# Antibody Fv design against an IclR-ED domain protein from Halobellus

The target was an IclR-ED domain-containing protein from Halobellus sp. Atlit-38R, and the sequence used may be a single domain of it.

Target sequence: MHCTAVGKAMLAHMREDHVEKVIDEEGMPQKTQNTITDRETLYEELAEIRETDIAIDREEFGEGLRCIATPIVKSNSTVLGSISVSAPTTRMKNNEFEEETKESLREAANVVELNIRNY

The binder was an antibody Fv with a heavy chain (HC) and a light chain (LC). Residues are numbered sequentially along each chain, not by an antibody scheme, and those without a chain label belong to the target.

Starting design: VH: QVQLQQPGAELVKPGASVKLSCKASGYTIQHSYMNWVKQRPGQGLEWIGNIFGIFNLIHYNEKFKNKATLTVDTSSSTAYMQLSSLTSDDSAVYYCANKKRSKFYWGQGTLVTVSA VL: DIVMTQAAPSVPVTPGESVSISCRSSKSLEVGEGNYDLYWFLQRPGQSPQLLIYRGSIRFSGVPDRFSGSGSGTAFTLRISRVEAEDVGVYYCLQGYDYPKTFGAGTKLELK

Here is the predicted structure of the unmutated complex.
Amino acid sequence: MHCTAVGKAMLAHMREDHVEKVIDEEGMPQKTQNTITDRETLYEELAEIRETDIAIDREEFGEGLRCIATPIVKSNSTVLGSISVSAPTTRMKNNEFEEETKESLREAANVVELNIRNY
Amino acid sequence: QVQLQQPGAELVKPGASVKLSCKASGYTIQHSYMNWVKQRPGQGLEWIGNIFGIFNLIHYNEKFKNKATLTVDTSSSTAYMQLSSLTSDDSAVYYCANKKRSKFYWGQGTLVTVSA
Amino acid sequence: DIVMTQAAPSVPVTPGESVSISCRSSKSLEVGEGNYDLYWFLQRPGQSPQLLIYRGSIRFSGVPDRFSGSGSGTAFTLRISRVEAEDVGVYYCLQGYDYPKTFGAGTKLELK
């Protein structure tokens, strides 16, 4: 969970004690040179995601790939999952593409959250 | 650019308390660990503890657990360390040091002098 | 607590010489392949510490390439080639691997 956009998006909305349990059970294995492998750096990333609702995997899980994800959060702040877009790094470096993707993901998450809220 | 501003000096009496400030600019203070470090005159560096504001994660070196209290005020972008029940052993330079993306950025330090 | 040992309290040096400063930890500091939660700082007289090396071997921005960090596991070395007068001061290692974070006692670099 520590090295994927989907995983980080979900962790950012978990309670700290739950995050620690996930880390203790799964560890933080290195997948690439960009993988976050220490707790303090992970919490810095999760803090940014909590403020922006956007998680980015910049070749942390696999070389040559980037992912952008946003969490799906129930009204009581319970994270239910996330939605994401993955693409080769060369396409993701386009600033307009990245920003359009972030906006689209946020809109999609809002629609899902509204539907969940009524049940 | 991370910049940390600390007052240069504090003169305090034994038994009193002092609240040291560390004002941050160039980043969001609650989104990273703020560390505090003690250095007695002519001596080495000693880690006191750190605080991560947004998660309210606070860690103390056991030696300082009953001496130091760490807080962060996000509205003023300022980290604080309160030192209580001051004695001459507390006379030292106290640094704040921000850790961000595995890099440390240091304040200039506050010289605390405890004198009768 | 992780004990950080800098065995030499001071090292006298002539300008232009190369020197090495050692730091040993009581526990492995590895946090990923080729990455160690170890830092090197220089404190010049009358100044606050400044970061030289992080992750065991990566130079901080603006640090001259005559400074290099190496080592692995529990044994680390800071090497300074062609020492200059501005390199005078006390060098500290720090581990960030476990709480409490701990510094070595420091190694003072002095010009003859």

The site lay mainly on a helical stretch from E40 to E51, with A12 and E16 from another helix and loop residues Q30, T37 and D38. It was strongly acidic, but also included the largely nonpolar Y43, L46 and A47. In the starting design, CDR-H1 and CDR-H2 lay along the helix, CDR-H3 and CDR-L3 met E40, and CDR-L1 reached the loop residues.

All structures here, and all gains, losses and neutral results, were computed rather than measured. Each variant was made from the running best and compared with it.

Variant 1. For predicted binding to the target, HC Y33F was beneficial. The tyrosine in CDR-H1 had rested against E40, and the phenylalanine kept that contact while also reaching Y43. A salt bridge appeared elsewhere, between LC R55 and D38. Removing the hydroxyl may have let the ring settle against Y43 without burying a polar group. This variant became the running best.

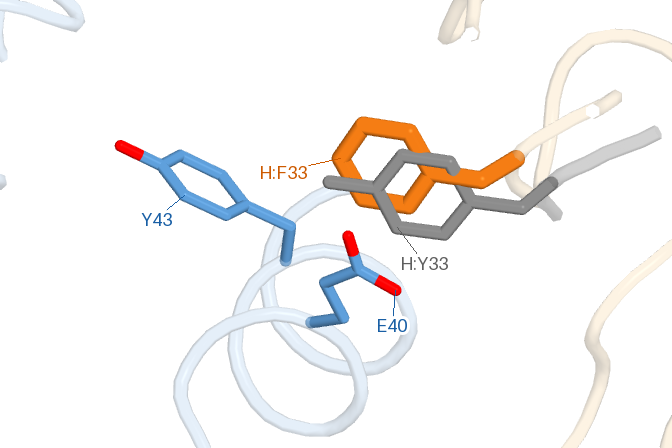
HC Y33F beside target E40 and Y43, with the old side chain in gray, the new one in orange and target residues in blue. These views use one predicted model apiece and draw its polar contacts as dashes; only those that persist from model to model count as bonds in the text.

Variant 2. With LC K101R, binding dropped, per the model. Lysine and arginine both formed a salt bridge from CDR-L3 to E40, so the differences lay elsewhere. HC R101 gained salt bridges to E45 and E48, but HC I54 lost E51, LC R55 lost D38, and LC D37 came close to the like-charged D38. The bulkier arginine may have shifted how the Fv sat. The lysine was retained.

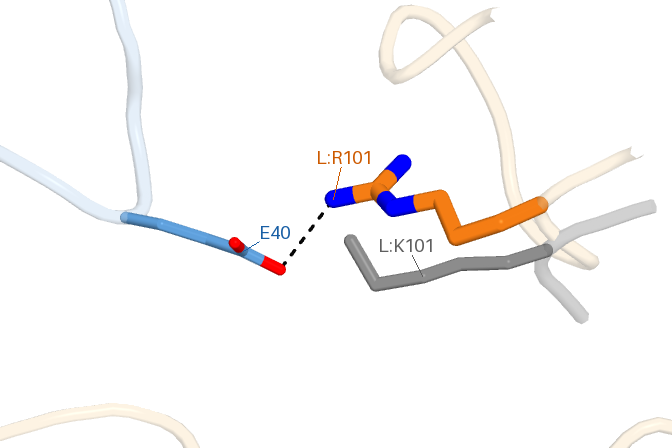
LC K101R with target E40.

Variant 3. LC E33I was modeled next, and it appeared to leave binding unaffected. This CDR-L1 residue hydrogen-bonded to Q30 through the backbone in both forms, which probably explains why its side chain mattered little. HC I54 traded E51 for R50, LC Y99 gained packing against E40, and the bridge from LC R55 to D38 was lost. The edit was not kept.

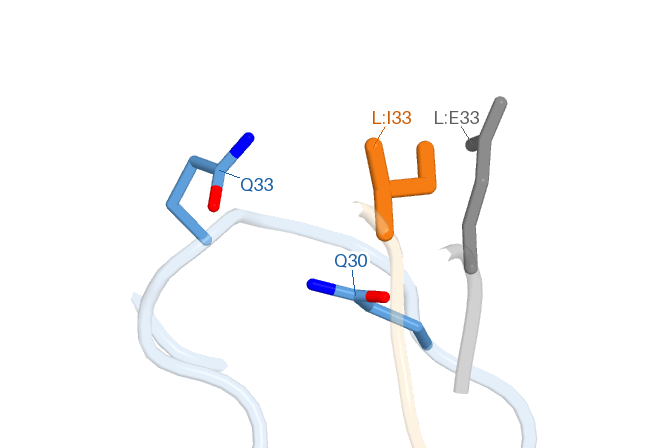
LC E33I with target Q30 and Q33.

Variant 4. HC F33D greatly weakened predicted binding. The phenylalanine had lain against E40 and Y43, whereas with aspartate the complex could not be placed reliably. There were thus no new contacts to inspect, but losing the ring and putting a negative charge near E40 were both plausible causes. HC F33 stayed.

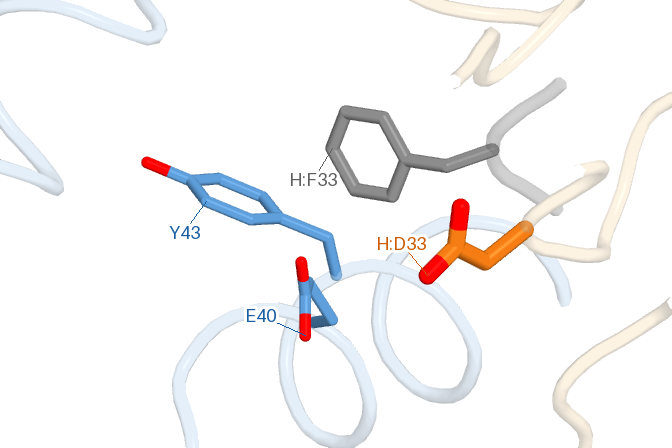
HC F33D with target E40 and Y43.

Variant 5. For computed binding, LC R55Y was inconsequential. The arginine in CDR-L2 had made a hydrogen bond to T37 and a salt bridge to D38. Tyrosine only grazed D38 and T41, and LC D37 moved near D38. Since losing the arginine's bonds cost so little, they were probably peripheral, perhaps because exposed polar groups are served almost as well by water. The running best was unchanged.

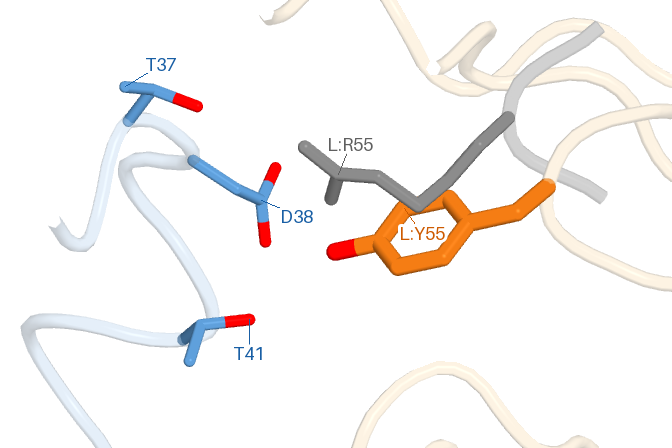
LC R55Y with target T37, D38 and T41.

Variant 6. When HC F52Y was tried, binding fell sharply, per the model. The phenylalanine in CDR-H2 had sat against Y43, E44 and A47, and the tyrosine variant gave no trustworthy arrangement of the complex. The only chemical difference was a hydroxyl, which suggested a snug site with no room or no partner for a polar tip. The edit was discarded.

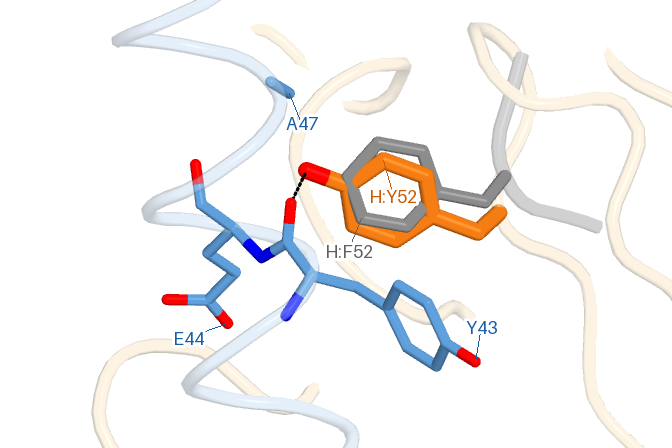
HC F52Y with target Y43, E44 and A47.

Variant 7. Modeled together, HC K99A and LC V31L appeared to leave binding about where it was. In CDR-H3, the lysine's salt bridge to E40 gave way to an alanine that merely brushed E44. In CDR-L1, the valine's backbone hydrogen bond to T37 was replaced by leucine packing against D38. Either both changes were minor or one offset the other. Neither was carried forward.

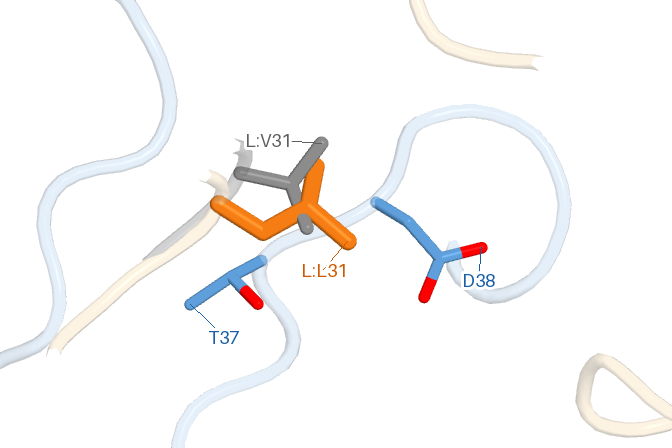
LC V31L with target T37 and D38.

Variant 8. HC I54M strengthened predicted binding. The isoleucine in CDR-H2 had contacted A47 and E51, and methionine kept both while adding R50. Its longer, unbranched side chain probably followed the helix surface better, since the carbon stems of arginine and glutamate offer nonpolar surface despite their charged ends. This became the running best, now carrying HC Y33F and HC I54M.

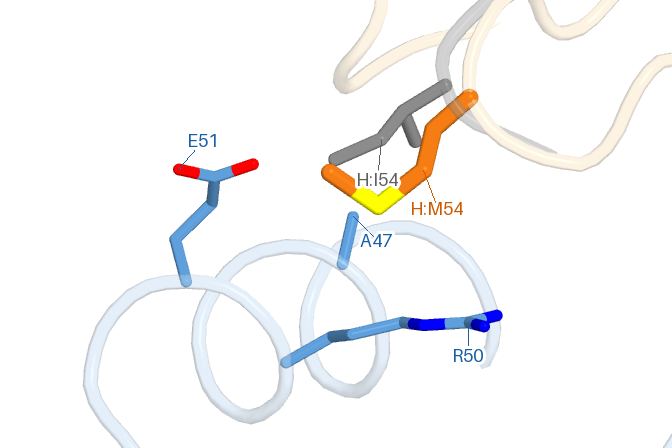
HC I54M with target A47, R50 and E51.

Variant 9. For modeled binding, HC N50D was harmful. The asparagine in CDR-H2 had hydrogen-bonded to E40, whereas aspartate placed a negative charge beside that glutamate. The two side chains are nearly the same shape, so the likely cause was the exchange of a hydrogen-bond donor for a repelling carboxylate. The asparagine was kept.

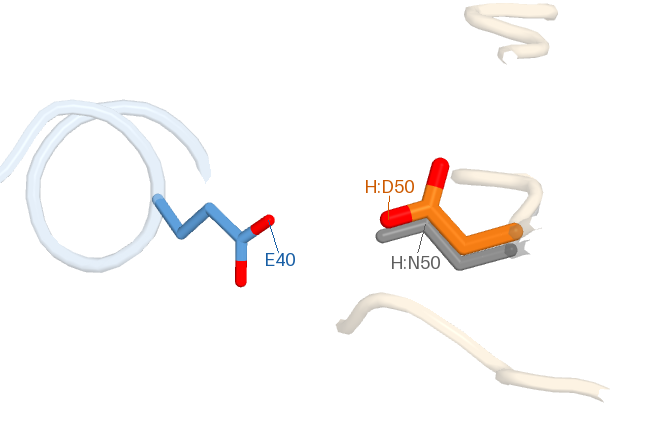
HC N50D with target E40.

Variant 10. With HC H31K, binding held steady, per the model. The histidine in CDR-H1 had packed against A47 and E51 and hydrogen-bonded to E48. Lysine lay along A47, E48 and E51 and formed salt bridges with both glutamates. These bridges brought no net gain, possibly because ordering a flexible lysine and stripping water from the charges cost as much as the pairing returned. The histidine remained.

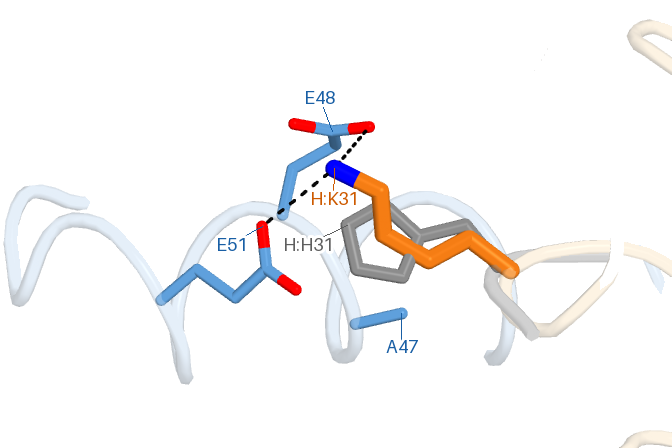
HC H31K with target A47, E48 and E51.

Variant 11. The next model carried HC F33Q, which appeared to impair binding severely. In place of the ring's contacts with E40 and Y43, there was no dependable binding geometry at all. Glutamine is uncharged, so repulsion alone was unlikely to explain the earlier result with aspartate. Taken together, the substitutions here pointed to a need for a large, nonpolar ring. The edit was dropped.

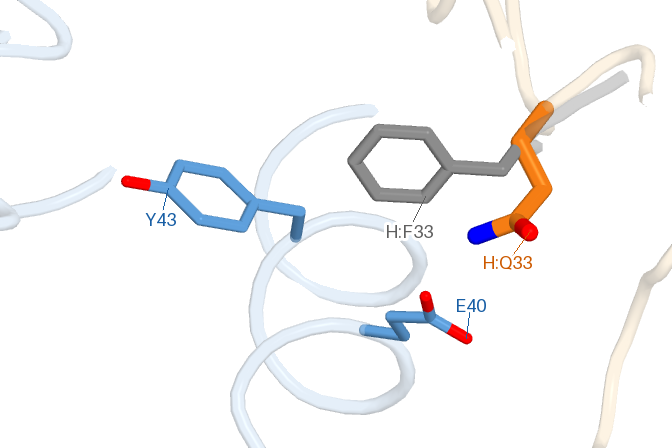
HC F33Q with target E40 and Y43.

Variant 12. HC F55A weakened computed binding by a wide margin. The phenylalanine in CDR-H2 had spanned E16, Y43, L46, A47 and R50, while alanine made no consistent contact. The hydrogen bonds from HC H31 to E48 and from LC V31 to T37 also disappeared. New links from HC R101 to E45 and from LC N35 to T37 did not compensate, which suggested that the ring was a major hydrophobic anchor. HC F55 was retained.

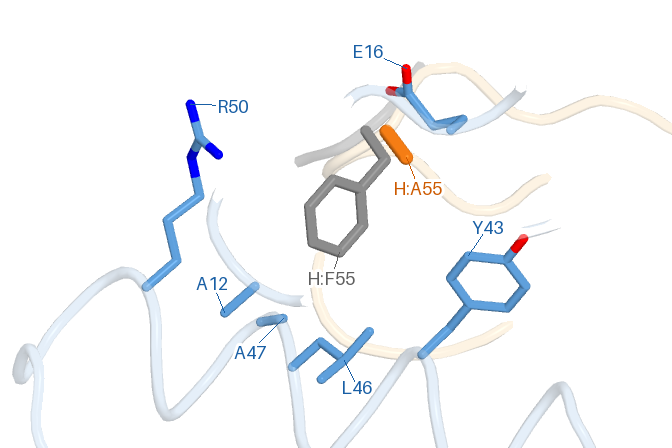
HC F55A with target A12, E16, Y43, L46, A47 and R50.

Variant 13. For predicted binding, the pair HC F52K and HC S102K was very harmful. HC F52 had packed against Y43, E44 and A47, while HC S102 in CDR-H3 had only skimmed T41. With both lysines present, the model settled on no credible complex. The edits were not separated, although a charge at HC 52 was the likelier cause, given the result with tyrosine there. Neither was kept.

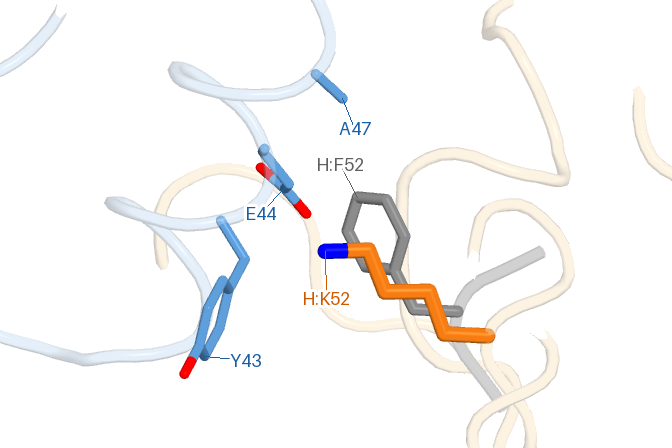
HC F52K with target Y43, E44 and A47.

Variant 14. When LC G32F and LC R55S were tried together, binding dropped, per the model. The glycine in CDR-L1 had made only glancing contact with Q30 and T37, and phenylalanine packed against both. LC 55 had no stable contact in this comparison as either arginine or serine. Elsewhere, HC F33 lost Y43, and the hydrogen bonds from HC H31 to E48 and from LC V31 to T37 were lost. The new ring may have displaced the Fv, but neither edit was tested alone. Both were discarded.

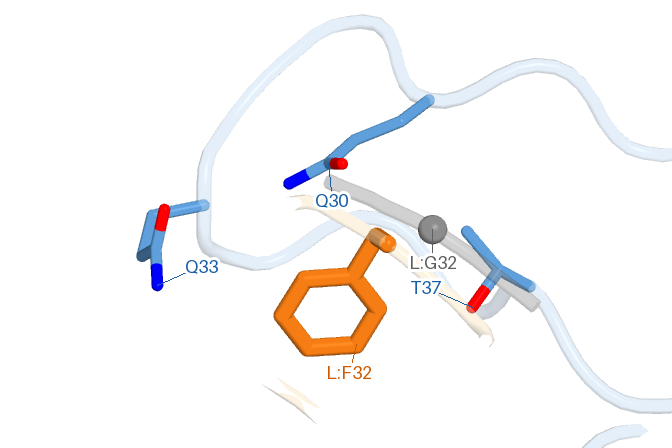
LC G32F with target Q30, Q33 and T37.

Variant 15. HC K100S and LC N35L were modeled as a pair and appeared to have little effect on binding. At HC 100 in CDR-H3, lysine and serine alike scarcely reached E44. At LC 35 in CDR-L1, neither asparagine nor leucine engaged the target consistently. There was apparently little to gain or lose, and the running best stood.

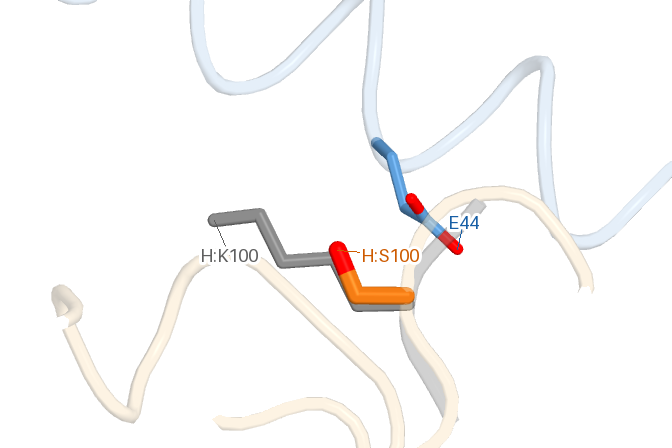
HC K100S with target E44.

Variant 16. HC F52L with HC K99R strengthened predicted binding. Leucine kept the phenylalanine's contacts with Y43 and A47 but gave up E44. At HC 99, lysine had bridged only to E40, whereas arginine bridged to D38, E40 and E44, packed against E40 and hydrogen-bonded to T41. Nearby, HC Q30 gained a hydrogen bond to E51 and HC F33 a backbone hydrogen bond to E44. HC H31 exchanged its hydrogen bond to E48 for packing, and HC F55 lost E16 and Y43.

Arginine's broad guanidinium group can serve several acceptors at once, and the smaller leucine may have made room while keeping HC 52 nonpolar. No variant isolated either edit, so the gain belonged to the pair. Both entered the running best.

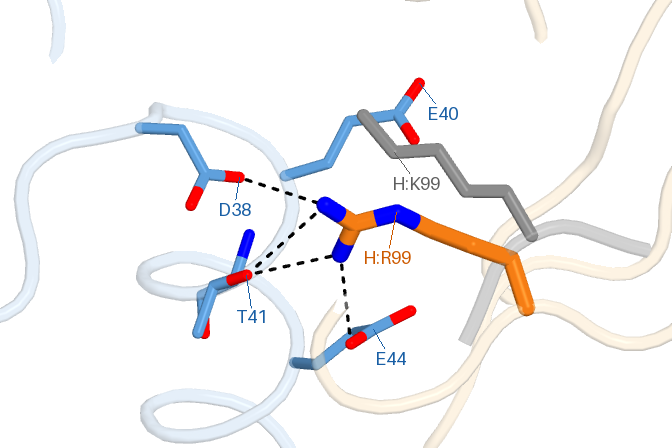
HC K99R with target D38, E40, T41 and E44.

Variant 17. For computed binding, HC S32K with HC K100W made no appreciable difference. At HC 32 in CDR-H1, lysine lay against E44 as serine had, without forming a salt bridge. HC K100 had a salt bridge to E48 in this running best, while tryptophan only brushed E44. LC R55 also lost its bridge to D38. Those bridges were probably dispensable, unless the lysine at HC 32 masked their loss. The edits were not kept.

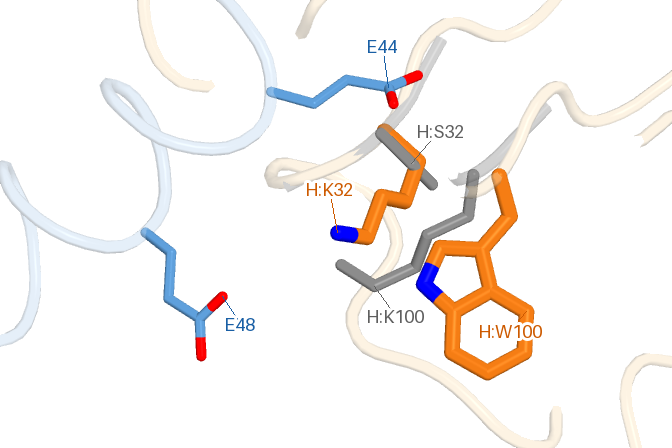
HC S32K and HC K100W with target E44 and E48.

The best design overall was variant 16, carrying HC Y33F, F52L, I54M and K99R with an unchanged LC. It was predicted to bind far better than the starting design, and its interface was modeled with moderate confidence.

Final design: VH: QVQLQQPGAELVKPGASVKLSCKASGYTIQHSFMNWVKQRPGQGLEWIGNILGMFNLIHYNEKFKNKATLTVDTSSSTAYMQLSSLTSDDSAVYYCANRKRSKFYWGQGTLVTVSA VL: DIVMTQAAPSVPVTPGESVSISCRSSKSLEVGEGNYDLYWFLQRPGQSPQLLIYRGSIRFSGVPDRFSGSGSGTAFTLRISRVEAEDVGVYYCLQGYDYPKTFGAGTKLELK

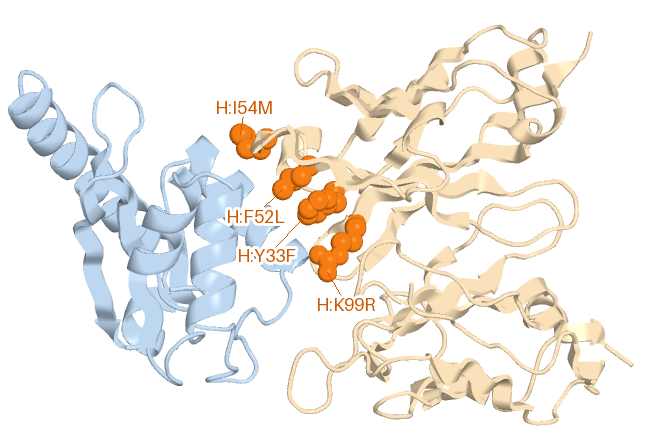
The whole final complex, with the target in pale blue, the binder in pale orange and side chains that differ from the start as orange spheres.

The predictions favored a hydrophobic HC core over Y43, L46, A47 and the stems of neighboring charged residues. That meant phenylalanine at HC 33, a large ring at HC 55, a flexible methionine at HC 54, and a nonpolar residue at HC 52, either phenylalanine or, alongside HC R99, leucine. Around E40, they favored donors and positive charges that fit: asparagine at HC 50, lysine at LC 101 and, in the pairing with HC L52, arginine at HC 99 reaching across the acidic cluster.

The changes to avoid, by these predictions, were polar or charged replacements at HC 33 and HC 52, truncation of HC F55, a carboxylate beside E40, arginine at LC 101, and possibly added bulk at LC 32. Positions such as HC 31, HC 100, LC 33 and LC 55 tolerated substitution. Although the site was acidic, extra salt bridges alone did not reliably improve modeled binding, which depended most clearly on preserving the nonpolar core.